Interviewer: The target is the purine-binding chemotaxis protein CheW from a Bacillota bacterium: MERLTKNRQVVIFKLGEKEYGIPILSVQEIIRPQSPTKLPNSPGFIRGIISLRGKVIPIIDLAQRFGIMASSATYERRYIVIEVRGNTVGIIVDSVSEVLAVVDDNIKPPVENLGFFDTRYISGILTRDEGLVILIDIEKIFLEDELLALQEAGTETQEP

The starting nanobody, numbered sequentially like the target, is: QVQLVESGGGVVQPGRSLRLSCAASGSISNINTMGWYRQAPGKQRELVASIDIRDGTINYADSVKGRFTISRDNSKNTMYLQMNSLKPEDTAVYYCYALRLSYEDDDDPTFTTYWGQGTQVTVSS

Designer: All structures and binding effects here are model predictions, not experimental findings.

Interviewer: What does Asp52Arg + Asp108Arg + Thr112Arg do to the nanobody?

Designer: Predicted binding is weaker. None of these residues, 52 in CDR2 and the others in CDR3, has a steady target contact beforehand, and the mutant has no reliable placement. The added positive charge may be unwelcome, but the contacts don't identify a cause.

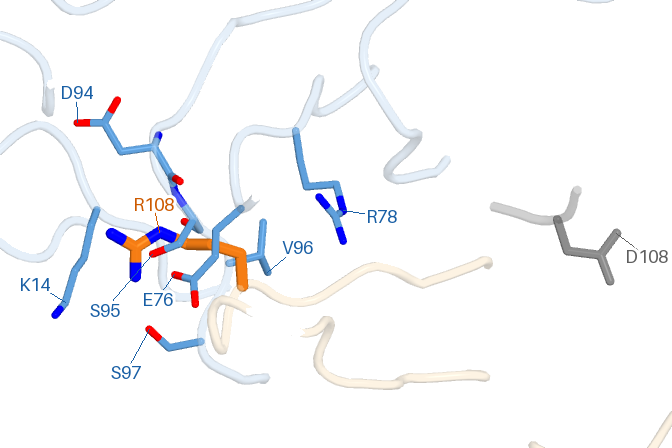
Asp108Arg laid onto the earlier pose near target Glu76 and Arg78, with the old side chain gray, the new one orange and target residues blue. Here and below, any dashes link polar atoms that lie close in one sampled model; only those that persist from model to model count as bonds in the text.

Interviewer: And Asn59Gly + Asp106Tyr + Pro109Gln?

Designer: This mutant is expected to be a weaker binder. Originally, binder Asn59 grazes target Ala101, Pro109 brushes target residues 29 to 31, and Asp106 forms a salt bridge with target Arg32. Tyrosine cannot supply that negative charge, which may matter, though the new pose is uncertain and the mutations can't be separated.

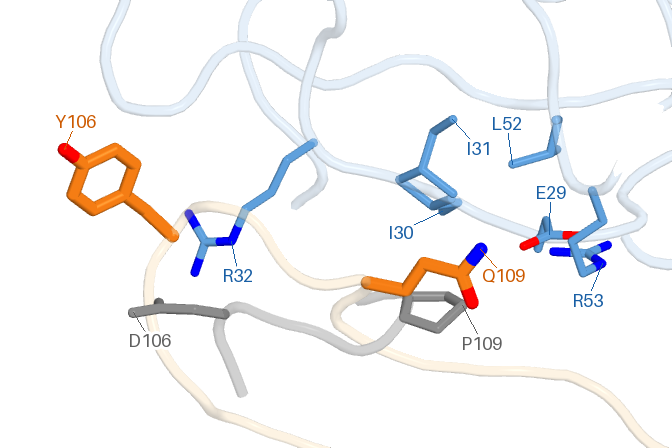
Pro109Gln and Asp106Tyr laid onto the earlier pose, with target Glu29, Ile30, Ile31 and Arg32.

Interviewer: What about Tyr97Gln + Tyr103Arg + Thr113Asn?

Designer: Predicted binding weakens, and we keep the starting design. There, binder Tyr97 hydrogen-bonds to target Gln9, while Tyr103 lies against target Arg78 and hydrogen-bonds with Arg32 and Val96. Thr113 makes only glancing contact. The mutant's placement is unresolved, but putting arginine among target arginines is plausibly costly.

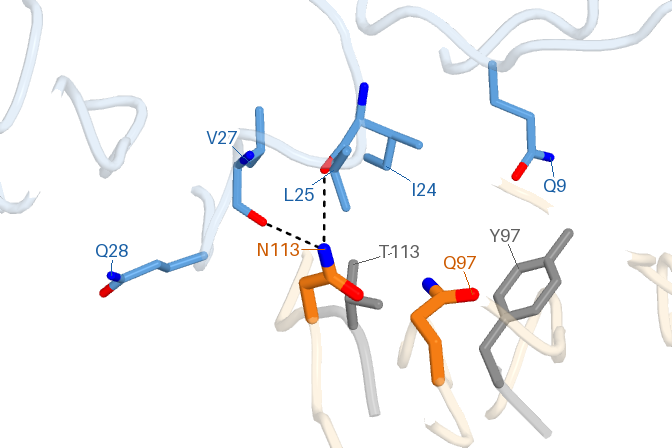
Thr113Asn and Tyr97Gln with target Gln9, Ile24, Val27 and Gln28.

Interviewer: How does Asp52Arg + Leu101Arg + Thr113Val fare?

Designer: Predicted binding is much stronger, making this the best design so far. Neither new arginine touches the target steadily. Where threonine only skimmed target Ile24, Val27 and Gln28, Val113 packs against them and forms a backbone hydrogen bond with Gln28. Valine replaces threonine's hydroxyl with a methyl, which probably suits this largely nonpolar patch.

Elsewhere, binder Asp108 gains salt bridges to target Arg32 and Arg78, and Tyr103 trades its earlier contacts for packing on Arg32. Valine is the likeliest contributor, but it isn't tested alone, and all three mutations carry forward.

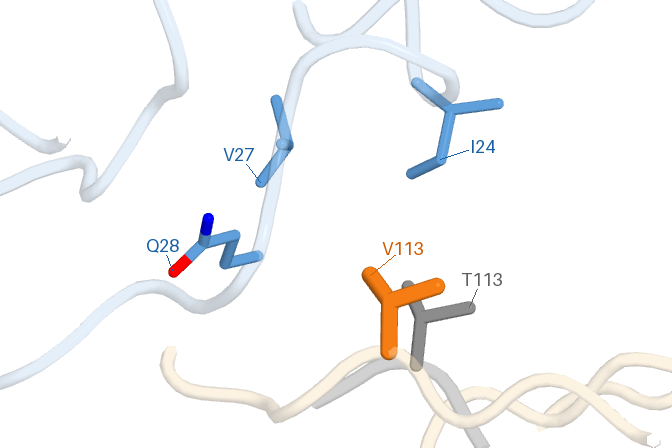
Thr113Val with target Ile24, Val27 and Gln28.

Interviewer: On that new design, what does Thr110Arg + Thr112Tyr do?

Designer: It gives a much weaker predicted binder, with no dependable pose. Before the change, binder Thr110 rests on target Ile30 and Ile31, and Thr112 on Glu29. Both replacements are far bulkier and may crowd this target strand.

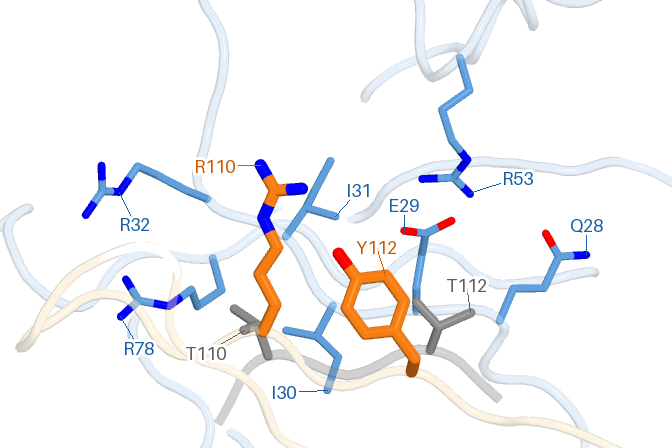
Thr110Arg and Thr112Tyr with target Glu29, Ile30, Ile31 and Arg32.

Interviewer: And Ile58Thr + Asp107Thr + Phe111Leu?

Designer: Predicted binding is far weaker. Binder positions 58 and 107 lack steady contacts either way. Phe111 packs against target Ile24, Ile30 and Val99, whereas leucine keeps only Ile30, including the backbone hydrogen bond. Binder Leu47 also leaves target Gln9, and Tyr103 leaves Arg32. An underfilled hydrophobic patch is a reasonable explanation, though the other mutations may contribute.

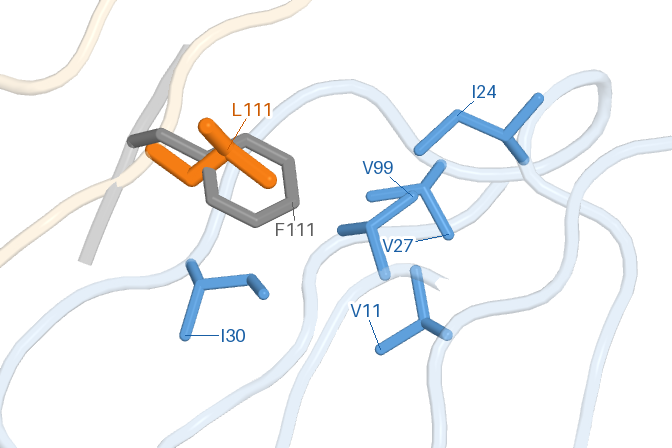
Phe111Leu with target Val11, Ile24, Val27, Ile30 and Val99.

Interviewer: What happens with Asp108Arg alone?

Designer: The mutant is expected to be a much weaker binder. Aspartate here pairs with target Arg32 and Arg78, so reversing its charge presumably turns attraction into repulsion. No trustworthy pose emerges.

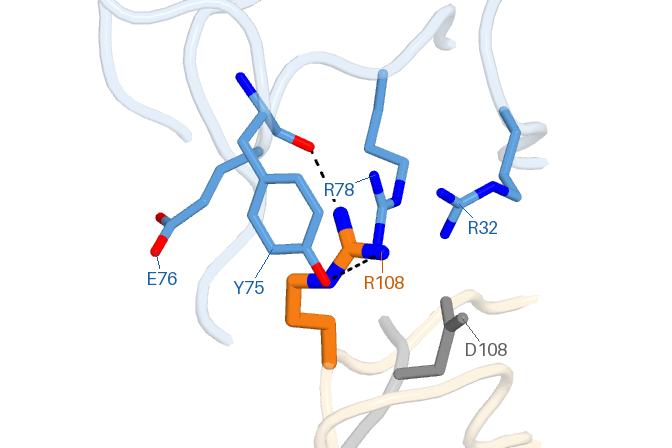
Asp108Arg with target Arg32, Glu76 and Arg78.

Interviewer: And Phe111Met alone?

Designer: Predicted binding becomes much weaker. Like leucine, methionine holds on to target Ile30 but loses Ile24 and Val99. Binder Tyr103 and Asp108 also let go of target Arg32, and Leu47 of Asn7. Hydrophobicity alone seems insufficient here, and the broad, rigid ring probably bridges the patch better.

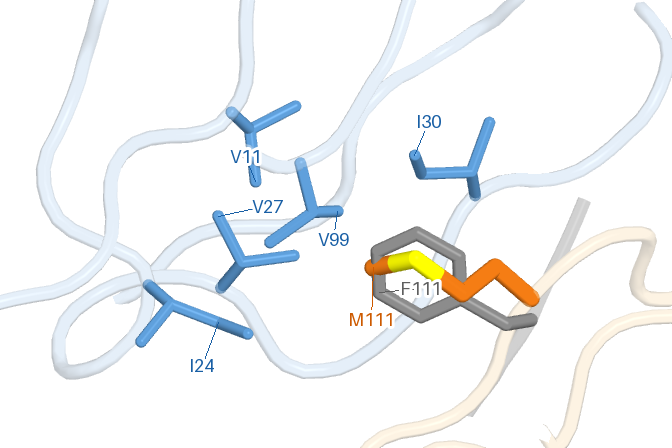
Phe111Met with target Ile24, Ile30 and Val99.

Interviewer: What about Ser102Val?

Designer: That is a weaker binder in the predictions. Serine and valine both just graze target Ile30, so the extra nonpolar bulk adds no packing. Binder Val113 loses target Ile24, but the contacts explain little beyond that.

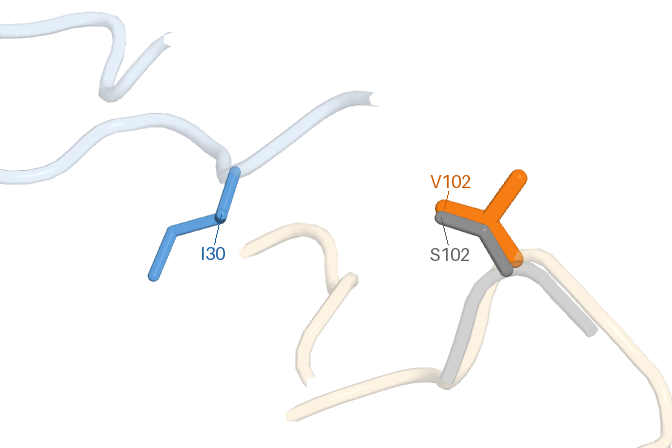
Ser102Val with target Ile30.

Interviewer: How does Thr110Ile + Val113His do?

Designer: Predicted binding is much weaker, and the pose is uncertain. These mutations alter the binder's packing on target Ile30 and Ile31 and on Ile24, Val27 and Gln28, respectively. Histidine may be too large and polar for valine's place, but isoleucine could share the blame.

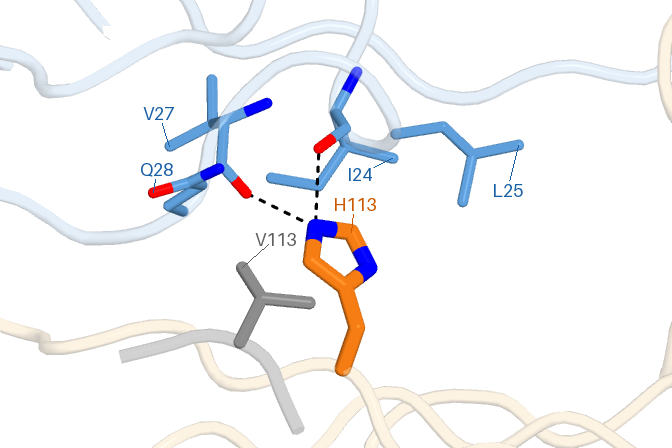
Val113His with target Ile24, Val27 and Gln28.

Interviewer: And Leu99Phe + Asp108Leu?

Designer: A much weaker binder is expected. Binder Leu99 sits against target Ile24 and Val99, the patch Phe111 also uses, so another ring might crowd it. Leucine at 108 removes the charge that pairs with target Arg32 and Arg78. Without a credible pose, either explanation remains possible.

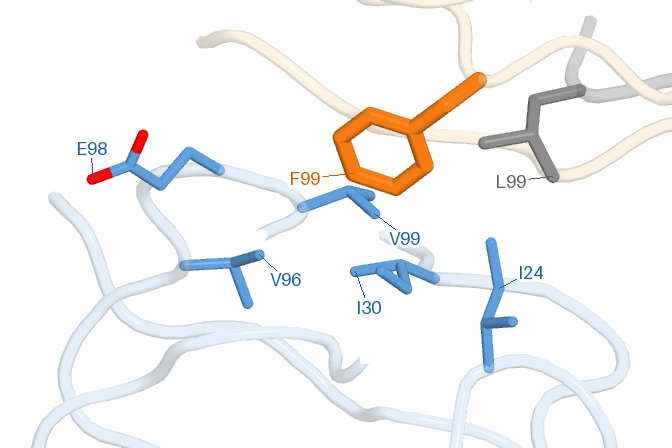
Leu99Phe with target Ile24, Ile30 and Val99.

Interviewer: What does Asp108Asn + Val113Tyr give?

Designer: Far weaker predicted binding, again without a settled pose. Asparagine keeps aspartate's shape but cannot form its salt bridges, and tyrosine may be too big for the spot beside target Val27 and Gln28. Their effects can't be told apart.

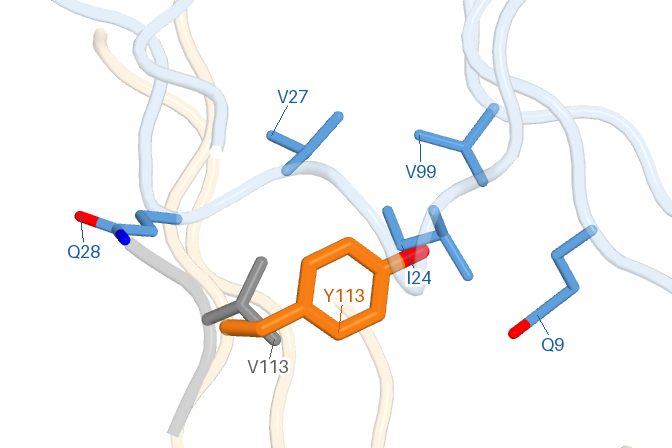
Val113Tyr laid onto the earlier pose, with target Ile24, Val27 and Gln28.

Interviewer: And Tyr103Arg by itself?

Designer: Predicted binding is weaker. The tyrosine packs against target Arg32, while its replacement brings a positive charge close to that residue, which suggests repulsion. Binder Phe111 also loses its contact with target Ile24.

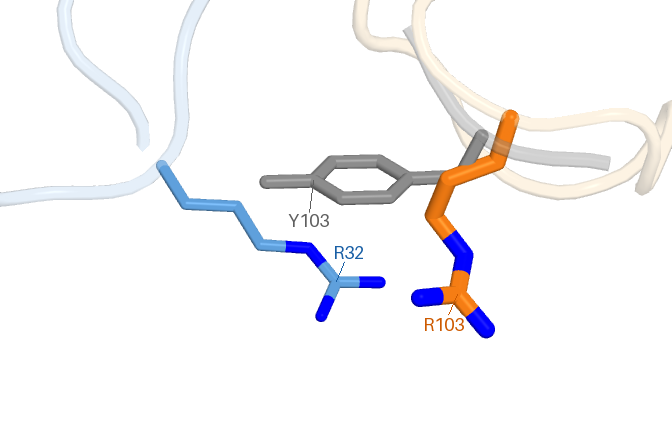
Tyr103Arg with target Arg32.

Interviewer: What about Thr112Arg by itself?

Designer: This is expected to be a stronger binder, and it becomes the best design so far. Arginine keeps threonine's packing on target Glu29 and extends to Arg53. Its reach and Glu29's opposite charge may outweigh the like charge of Arg53 and the loss of binder Val113's contact with target Ile24, although no salt bridge appears. The same mutation is in the first mutant, so a combination can hide a useful change.

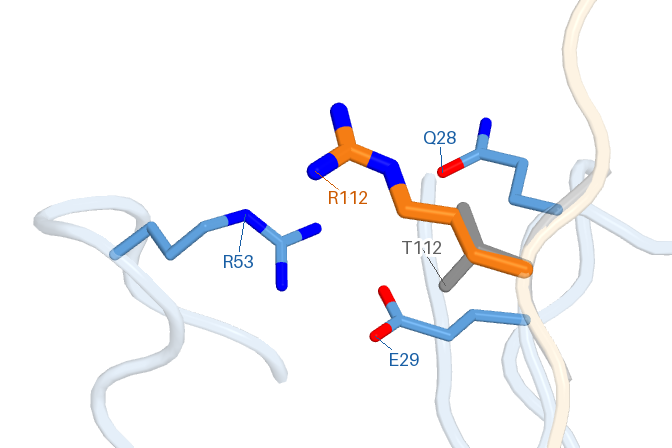
Thr112Arg with target Gln28, Glu29 and Arg53.

Interviewer: From there, what does Arg112Tyr do?

Designer: Predicted binding is much weaker, so arginine stays. The mutant can't be placed reliably. I infer that a flexible, positive side chain can lie along target Glu29 and Arg53 where a rigid ring fits poorly, consistent with Thr110Arg + Thr112Tyr.

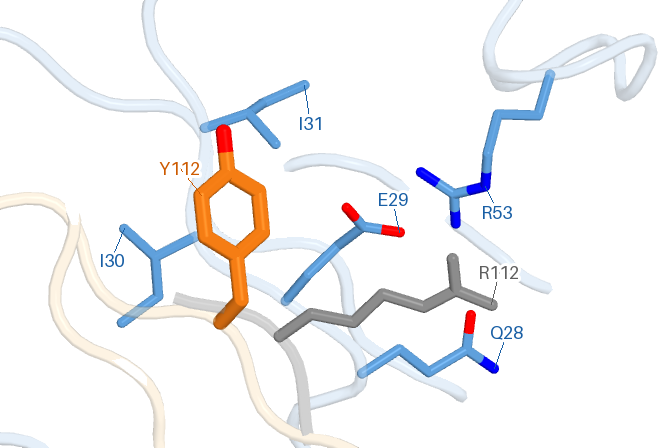
Arg112Tyr with target Glu29 and Arg53.

Interviewer: And Ser102Gln + Pro109Phe?

Designer: Predicted binding is stronger, and both mutations are kept. Where serine merely brushed target Ile30, the longer, polar Gln102 hydrogen-bonds to Glu29. Proline packed on target Arg78 and Val96, whereas Phe109 spreads across Val96, Ser97 and Glu98.

Binder Asp108 loses its salt bridges, but Asp105 and Asp107 now pair with target Arg32, and Tyr103 hydrogen-bonds to that residue's backbone. The loop apparently rearranges, and neither mutation can take sole credit.

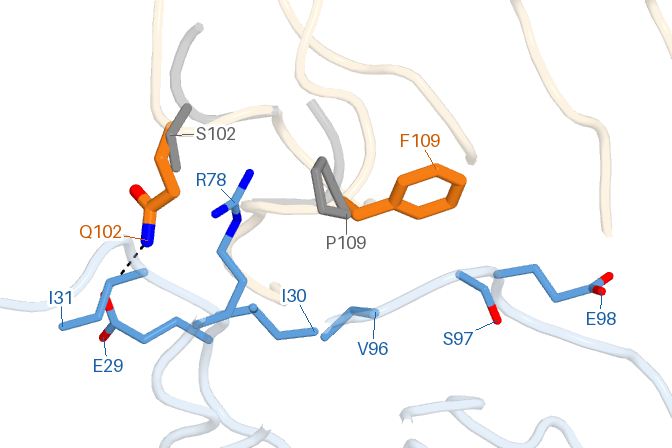
Pro109Phe and Ser102Gln with target Glu29, Val96, Ser97 and Glu98.

Interviewer: Which design is best overall?

Designer: That one, carrying Asp52Arg + Leu101Arg + Ser102Gln + Pro109Phe + Thr112Arg + Thr113Val. Its interface is confidently modelled, and its predicted binding is much stronger than the starting nanobody's.

Its sequence is: QVQLVESGGGVVQPGRSLRLSCAASGSISNINTMGWYRQAPGKQRELVASIRIRDGTINYADSVKGRFTISRDNSKNTMYLQMNSLKPEDTAVYYCYALRRQYEDDDDFTFRVYWGQGTQVTVSS

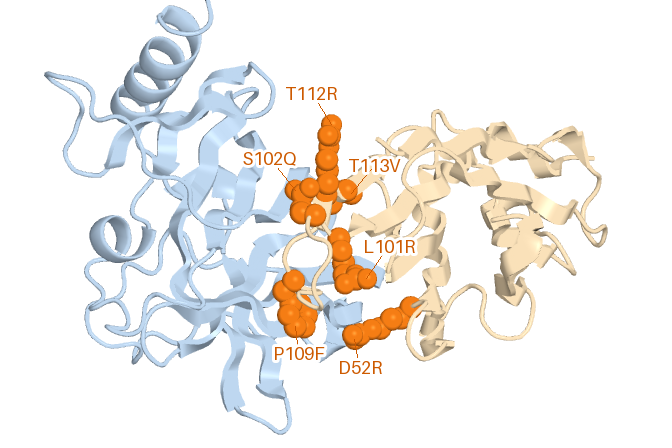
The final complex, with the target pale blue, the binder pale orange and side chains that differ from the start as orange spheres.

Interviewer: So what does this target want from a binder?

Designer: The predictions favor a CDR3 that runs along the target strand, with backbone hydrogen bonds from binder 111 to Ile30 and from 113 to Gln28. For the hydrophobic surface there, they favor phenylalanine at 111 and compact valine at 113, while retaining Leu99 and Thr110. Around target Glu29, they favor binder Arg112 and, as a pair, Gln102 with Phe109, whose ring covers target residues 96 to 98.

Target Arg32 and Arg78 call for negative charge, supplied by binder Asp108 earlier and by Asp105 and Asp107 in the final design, with Tyr103 against Arg32. Unchanged binder residues complete the interface: Tyr37 and Tyr97 hydrogen-bond to target Gln9, Leu47 covers target residues 7 to 9, and Arg45 and Trp115 pack on target Leu25.

The predictions argue against arginine at binder 103 or 108, tyrosine at 112, valine at 102 and giving up the ring at 111. Larger residues at 99, 110 and 113 also look unfavorable, though that evidence comes only from combined mutations.